Edits to a nanobody against an activator of Hsp90 ATPase 1 family protein

Target, an activator of Hsp90 ATPase 1 family protein from Actinomycetes (possibly a single domain): MHPFVLADRTRRLPPPLTVVWADLVAPRSTGVRSWLHLLPDEIAPQVISMREPGLGEAGLGEAALGDAGVGEIVWTSLWPARPDLVVLIEVAARGAETALRFRLESPVAVDDPSAVGHYRRRLNEVFFRDLRATYGQ

Starting binder, a 118-residue nanobody: QVQLVESGGGLVQPGGSLRLSCAASGFYDEGLIINWYRQVPGQGLEWVTSIVIPQYFWYADSVKGRFTVSRDNPKSTVSLQMNSLKPEDTGVYYCMALDNEMNAFMHWGQGTQVTVSS

In silico complex, binder last:
Amino acid sequence: MHPFVLADRTRRLPPPLTVVWADLVAPRSTGVRSWLHLLPDEIAPQVISMREPGLGEAGLGEAALGDAGVGEIVWTSLWPARPDLVVLIEVAARGAETALRFRLESPVAVDDPSAVGHYRRRLNEVFFRDLRATYGQ
Amino acid sequence: QVQLVESGGGLVQPGGSLRLSCAASGFYDEGLIINWYRQVPGQGLEWVTSIVIPQYFWYADSVKGRFTVSRDNPKSTVSLQMNSLKPEDTGVYYCMALDNEMNAFMHWGQGTQVTVSS
């Protein structure tokens, strides 16, 4: 069975990879991060899987180990109505900046376009507004 | 390897009860999410319930108040208690676990048939 991709978006963030990575992997197991602004009907995600970017690899323009220089994180869902959704996050160095890709995946088909639209907008806000804001001094 | 085996399906009359089990070998229980889905005849897979360790539970609206997900002793088993069963609950029930290793791999059981019929 293949997962259904509900959202897939990539954007650059200003800081270097090590900074973005640190902010992503330090989700509080019991609480909300200072940059993660959840809505009242949302819950804090947990990290259920991660792979550090570029073990012994620089990501300096070219891959080395595995998919070189790409850090991967999987978060649990933010939504109690669909706790089975997963958020897959990939990060890689892009010069002095970081490319962040998120994907939202469902194990089963979702035929509610309004819910999907909401999930997409919320993840854009989480990563490309709220997380980004921590870097915009 | 994580392997999942469902059991406990069968034929019951409306209003009856069944208890399904999802037995895992190689089960990693920290941070592991166990989900139940059902495939209703003529429809795709439908999410039913999830349990996240240590003790968070969620239910689809169609089963709230009738179904209860829990962990059994020994800890390698998740159970789904289904009460007040309706014909609409008929289907093949699957458990699924997300592996907390890299790639967030989905592990599916083979399914167990539940039939609610007069």

The site spans the target's strand residues Ile48, Ser49, Val74, Val86, Leu88 and Glu105 and its loop residues Met1, Pro3, Ile43, Ala44, Gln46, Thr76, Pro80 to Asp84, Pro107 and Val108. The starting binder meets it with both CDR loops and framework. Numbering is sequential along each chain, with no antibody scheme applied.

Every structure here, and every gain, loss or tie in binding, is computed rather than measured. Each mutant is built on the best design so far, the current lead, and compared with it.

Mutant 1. Ile33Ala in CDR1 and Asn100Pro in CDR3 are made together. Ile33 rests on the target's Thr76, while Asn100 only grazes its Ile48 and Ser49. Given these edits, the model expects diminished binding, and neither is kept. The mutant has no reliable placement on the target, so its contacts cannot be read. Alanine removes hydrophobic bulk and proline restricts the backbone, but their effects cannot be separated here.

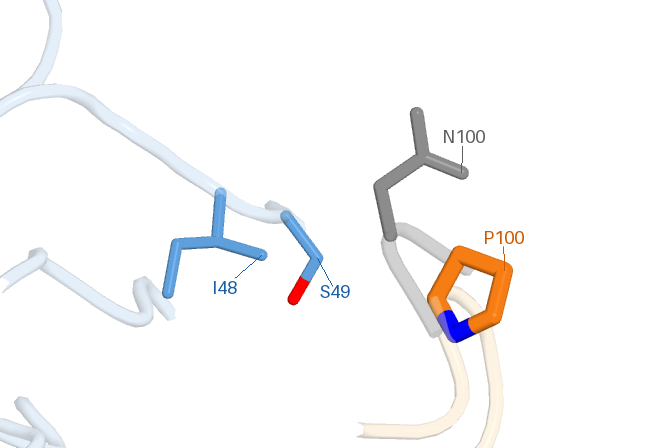
Asn100Pro beside target Ile48 and Ser49, with the old side chain gray, the new one orange and target residues blue. Throughout, dashed lines are the polar contacts of just the one model drawn; some don't hold up in repeat predictions, and the text doesn't count them.

Mutant 2. Gly31Leu changes a CDR1 residue that has no lasting contact with the target. After this edit, the binder is predicted to hold on more tightly than the starting design, and it becomes the current lead. Leu31 makes no lasting contact either, but binder Leu32 now lies against target Ile48, and binder Asn35 against target Asp84. The benefit is probably indirect: replacing a flexible glycine may settle the loop in a shape that presents its neighbors better.

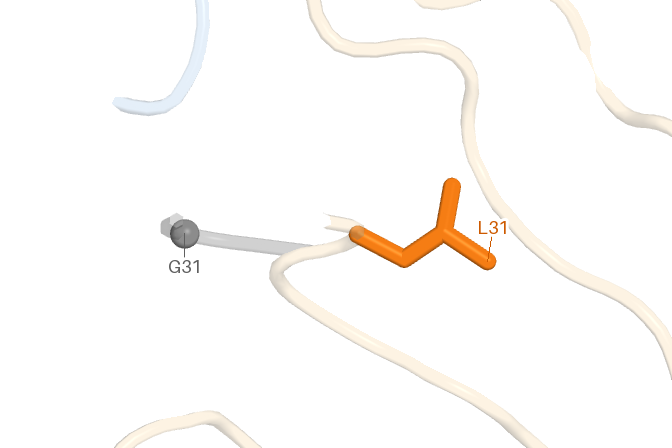
Gly31Leu, with the old binder laid onto the new pose and no target residue close enough to draw.

Mutant 3. Ser50Pro alters a CDR2 residue that sits against the target's Pro83. Predicted binding versus the current lead is far weaker, and Ser50 stays. The model finds no convincing pose. Proline lacks a backbone amide hydrogen and fits poorly in strands, so it may distort the start of CDR2 where it meets the target.

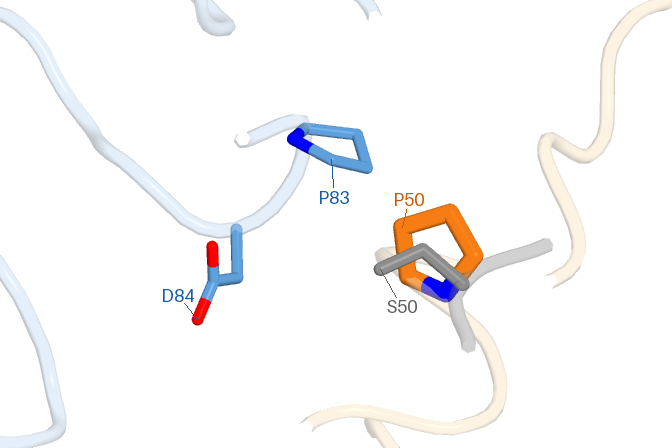
Ser50Pro with target Pro83 and Asp84.

Mutant 4. Ser50Trp puts a large aromatic ring in place of the same serine next to target Pro83. Built from the current lead, this mutant is computed to be the weaker binder and is dropped. Trp50 contacts target Pro83 and Asp84 and hydrogen-bonds to the Pro83 backbone, while the backbone of binder Asn100 bonds to target Ser49. However, binder Leu32, Ile33 and Asn35 lose their contacts with target Ile48, Thr76 and Asp84, respectively. The ring seems to win local contacts by crowding out others nearby.

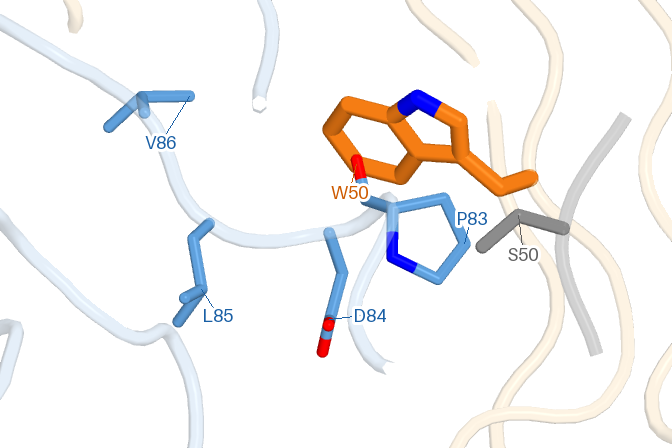
Ser50Trp with target Pro83, Asp84, Leu85 and Val86.

Mutant 5. Met106Tyr replaces a CDR3 methionine that lies against the target's Pro3 and Pro107. As a variant of the current lead, it is a stronger predicted binder, and it takes over. Tyr106 keeps both proline contacts, reaches target Val86 and hydrogen-bonds to target Glu105. Binder Phe105 gains target Val86 and Leu88, while binder Glu101, Met102 and Ala104 let go of target Ser49, Arg51 and Val74. Tyrosine plausibly suits this spot because its ring covers nonpolar surface while its hydroxyl can meet a carboxylate.

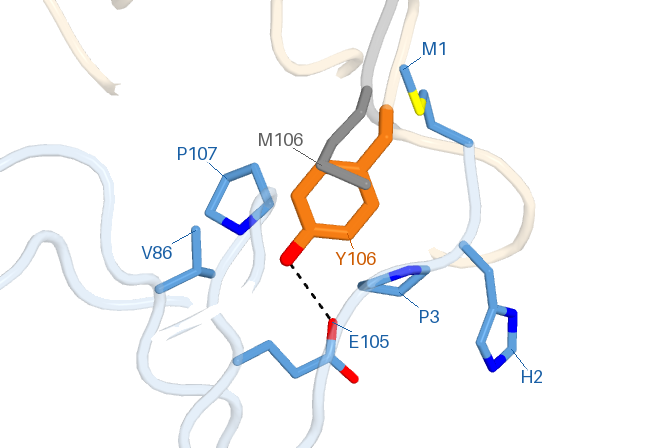
Met106Tyr among target Pro3, Val86, Glu105 and Pro107.

Mutant 6. Leu98Asp and Asn100Ser both fall in CDR3. In the current lead, Leu98 touches target Val86, and the backbone of Asn100 hydrogen-bonds to target Ser49. This form of the binder is modelled to grip far less tightly, and both edits are discarded. No dependable pose emerges. Placing a charge against valine, near the target's acidic Asp84, is a plausible cause, although the serine may contribute too.

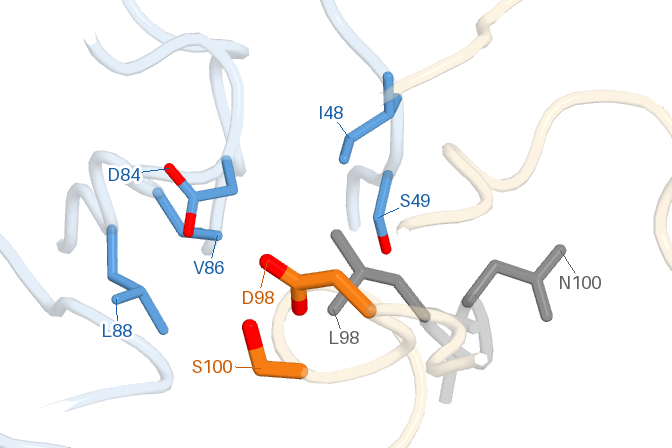
Leu98Asp and Asn100Ser, laid onto the earlier design's pose, with target Ile48, Ser49, Asp84, Val86 and Leu88.

Mutant 7. Trp58Phe shrinks a CDR2 ring that rests on the target's Ile43, Pro80 and Pro83. With this edit, the model expects improved binding, and the mutant becomes the current lead. Phe58 touches the same residues, and binder Phe105 trades target Leu88 for Val74. A smaller, wholly nonpolar ring may fit this patch more comfortably, though the contacts alone do not explain the gain.

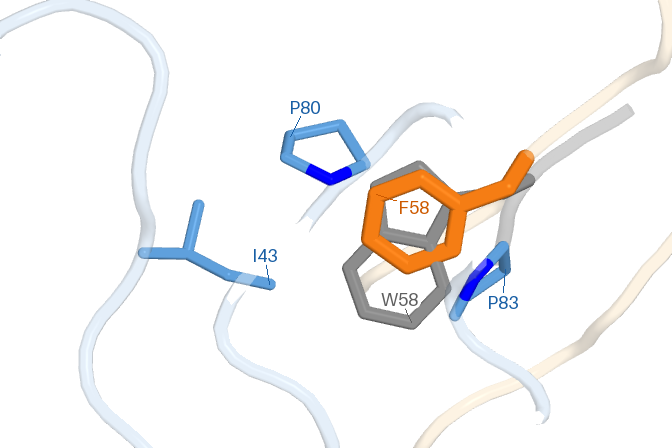
Trp58Phe with target Ile43, Pro80 and Pro83.

Mutant 8. Tyr106Val replaces the ring that touches target Pro3, Val86 and Pro107 and hydrogen-bonds to target Glu105. After the edit, the binder is predicted to hold on far more loosely than the current lead, so tyrosine stays. Val106 has no persistent contact, and binder Leu98 and Phe105 lose target Val86 and Val74, respectively. Hydrophobic character alone is apparently insufficient, and this short, branched side chain may also unsettle the loop.

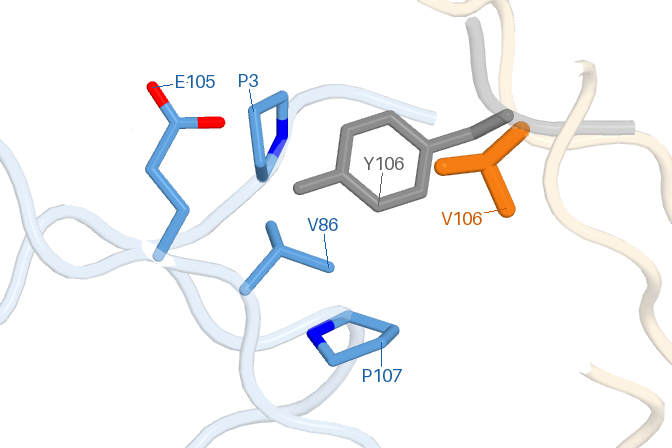
Tyr106Val with target Pro3, Val86, Glu105 and Pro107.

Mutant 9. Tyr56Arg in CDR2 is paired with Asn100Pro in CDR3. Tyr56 only brushes target Gln46, and Asn100 here only brushes target Ile48 and Ser49. Against the current lead, computed binding is stronger, and both edits are carried forward. Arg56 lies along target Gln46 and hydrogen-bonds to the backbone of target Ala44, while Pro100 settles against target Ile48 and Ser49. Binder Leu98 also gains target Ile48, and binder Phe105 regains target Leu88. Arginine's reach and proline's rigidity could each help, but neither is tested alone. Asn100Pro also appeared in mutant 1, so its value may depend on the surrounding sequence, or that loss may have come from Ile33Ala.

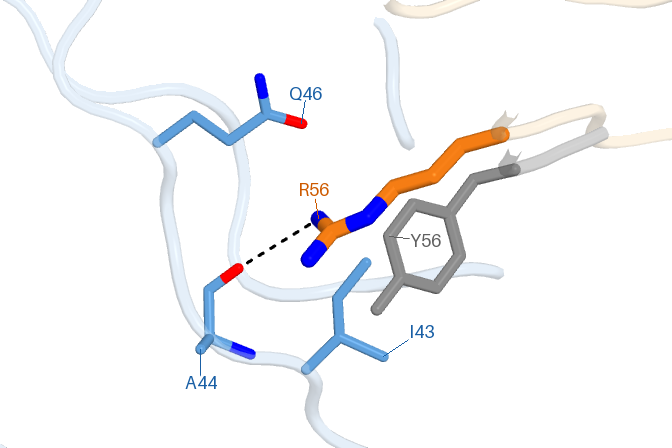
Tyr56Arg with target Ile43, Ala44 and Gln46.

Mutant 10. Leu98Met changes the CDR3 residue now touching target Ile48 and Val86. The resulting mutant is predicted to be neither stronger nor weaker than the current lead, which is retained. Met98 keeps target Val86 and exchanges Ile48 for Asp84, while binder Phe105 loses target Leu88. Another nonpolar side chain of similar size seems to serve about as well.

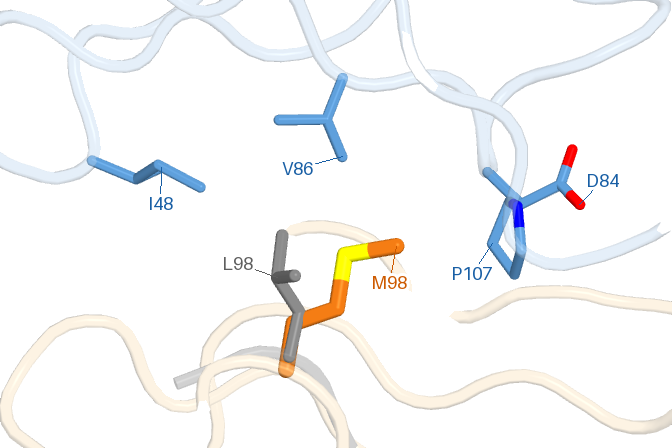
Leu98Met with target Ile48, Asp84, Val86 and Pro107.

Mutant 11. Tyr106Asp puts an acid in place of the tyrosine that contacts target Pro3, Val86, Glu105 and Pro107. As a variant of the current lead, it is a far weaker binder in the model and is set aside. Asp106 makes no stable contact and the pose shifts, with binder Arg56 losing target Gln46 and binder Pro100 losing target Ser49. Aspartate probably suits the nonpolar surface poorly and may be repelled by the target's Glu105.

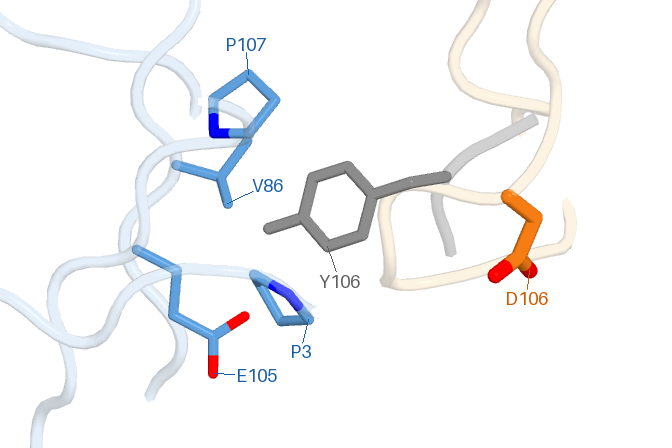
Tyr106Asp with target Pro3, Val86, Glu105 and Pro107.

Mutant 12. Tyr106Ser keeps a hydroxyl but removes the ring that spans target Pro3, Val86 and Pro107 and reaches target Glu105. This form is predicted to grip less tightly than the current lead and is not kept. Ser106 has no lasting contact, and binder Phe105 leaves target Val74 and Leu88, although binder Asn35 and Trp47 pick up target Asp84 and Ala81. Serine is presumably too short to bring its hydroxyl to the glutamate. The penalty is milder than with valine or aspartate, perhaps because serine is neither branched nor charged.

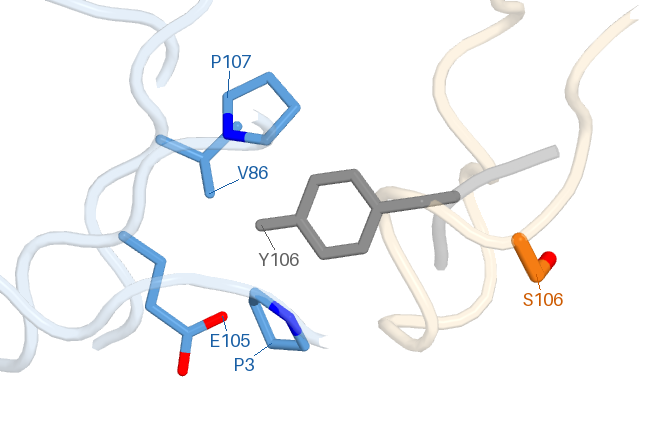
Tyr106Ser with target Pro3, Val86, Glu105 and Pro107.

Mutant 13. Pro54Tyr alters a CDR2 residue in glancing contact with target Gln46. Given this edit, the model expects essentially unaltered binding, and the current lead stands. Tyr54 finds no regular partner. Binder Ile53 swaps its backbone hydrogen bond to target Gln46 for a packing contact, binder Arg56 loses its bond to target Ala44, and binder Leu98 loses target Ile48. These losses cost little, suggesting that this part of the interface can rearrange.

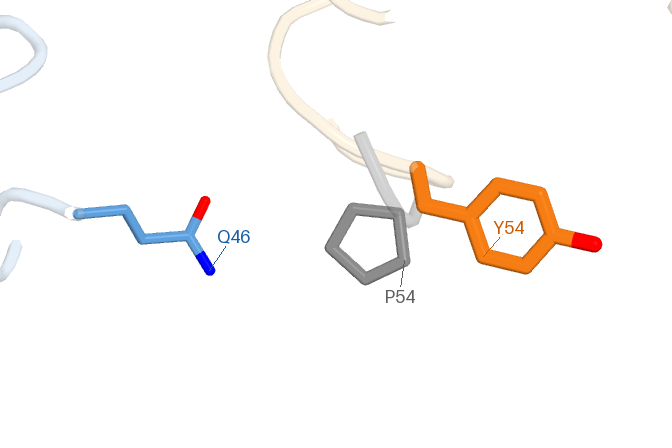
Pro54Tyr with target Gln46.

Mutant 14. Val52Thr adds a hydroxyl at a CDR2 position that skims target Gln46 and Thr76. After the edit, the binder is expected to hold on about as tightly as the current lead, so Val52 remains. Thr52 makes no consistent contact, and binder Arg56 loses both target Ala44 and Gln46. The tie hints that those arginine contacts are not essential.

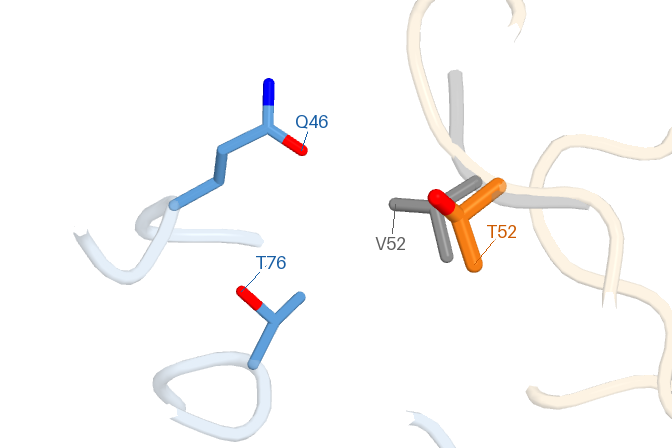
Val52Thr with target Gln46 and Thr76.

Mutant 15. Ile53Ser replaces a CDR2 residue whose backbone hydrogen-bonds to target Gln46. Compared with the current lead, predicted binding is roughly equivalent, and the edit is not adopted. Ser53 only grazes target Gln46, while binder Val52 comes to rest on target Thr76. That contact may offset the missing bond, or both may matter little.

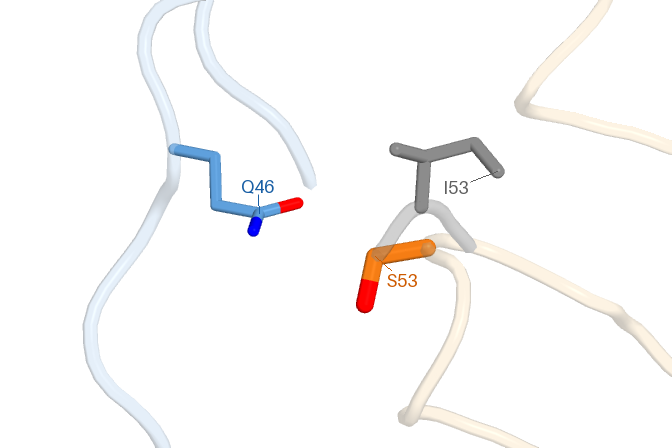
Ile53Ser with target Gln46.

Mutant 16. Leu98Pro puts a rigid residue in place of the leucine against target Ile48 and Val86. The mutant is computed to be about as strong a binder as the current lead, and Leu98 stays. Pro98 retains only target Ile48. Binder Leu32 and Asn35 gain target Gln46 and Asp84, and binder Asn103 hydrogen-bonds to target Ser49. Meanwhile, binder Arg56, Pro100 and Phe105 lose target Gln46, Ser49 and Val74. Gains and losses appear to balance, and position 98 again accepts a nonpolar substitute.

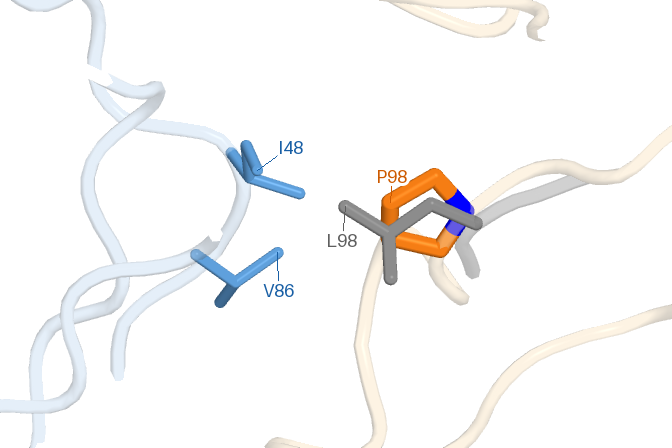
Leu98Pro with target Ile48 and Val86.

Mutant 17. Pro54Ala is combined with Tyr106Asn. Pro54 brushes target Gln46, while Tyr106 contacts target Pro3, Val86 and Pro107 and bonds to target Glu105. As a variant of the current lead, this is predicted to be about an equally effective binder, and neither edit is taken up. Ala54 has no lasting contact, and Asn106 just skims target Pro107. Binder Ile53 now rests on target Gln46 and Ile48, and binder Asn35 on target Asp84. The hydrogen bonds from binder Ile53 and Arg56 disappear, as does binder Leu98's contact with target Ile48. The contacts do not explain why losing the tyrosine costs so little here. Asparagine may be tolerated, or Pro54Ala may compensate.

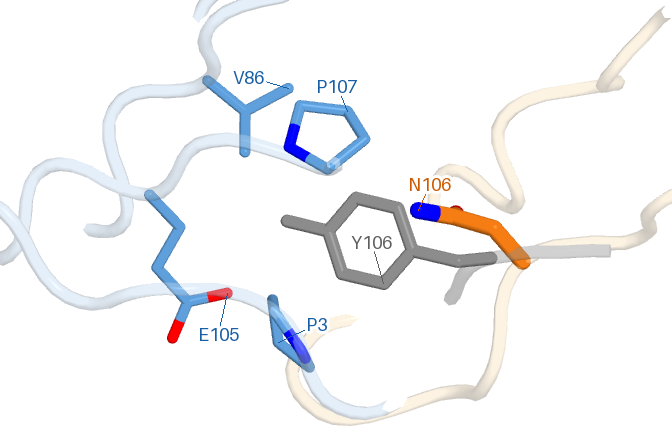
Tyr106Asn with target Pro3, Val86, Glu105 and Pro107.

The best design overall is mutant 9, which carries Gly31Leu, Tyr56Arg, Trp58Phe, Asn100Pro and Met106Tyr. It is predicted to bind far better than the starting design, with a confidently modelled interface.

Final sequence: QVQLVESGGGLVQPGGSLRLSCAASGFYDELLIINWYRQVPGQGLEWVTSIVIPQRFFYADSVKGRFTVSRDNPKSTVSLQMNSLKPEDTGVYYCMALDPEMNAFYHWGQGTQVTVSS

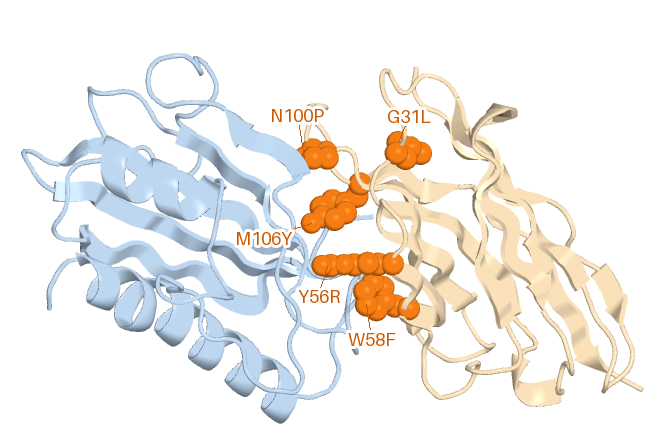
The whole final complex, with the target pale blue, the binder pale orange and side chains that differ from the start as orange spheres.

For this target, the predictions favor broad nonpolar coverage with well-placed hydrogen bonds. Tyrosine is the preferred residue at binder position 106, covering target Pro3, Val86 and Pro107 and bonding to target Glu105. Phenylalanine is favored over tryptophan at 58, against target Ile43, Pro80 and Pro83, with a small serine at 50 beside that last proline. Position 98 accepts leucine, methionine or proline near target Ile48 and Val86. Leucine at 31 seems to help indirectly, and Arg56 and Pro100 are supported as a pair.

Other binder contacts appear in the final model without having been tested individually. Leu32 and Ile33 meet target Ile48, Glu101 bonds to target Ser49, and Phe105 covers target Val74 and Leu88. Met96 and framework residues Tyr37, Leu45, Trp47 and Trp108 together cover target Met1, Pro83, Asp84, Pro107 and Val108, with Tyr37 hydrogen-bonding to that aspartate.

The predictions argue against proline or tryptophan at binder position 50, and against valine, aspartate or serine at 106, although asparagine there ties when paired with Pro54Ala. They also disfavor the pairs Ile33Ala with Asn100Pro and Leu98Asp with Asn100Ser. Binder positions 52 to 54 tolerate the edits tried, with no predicted gain.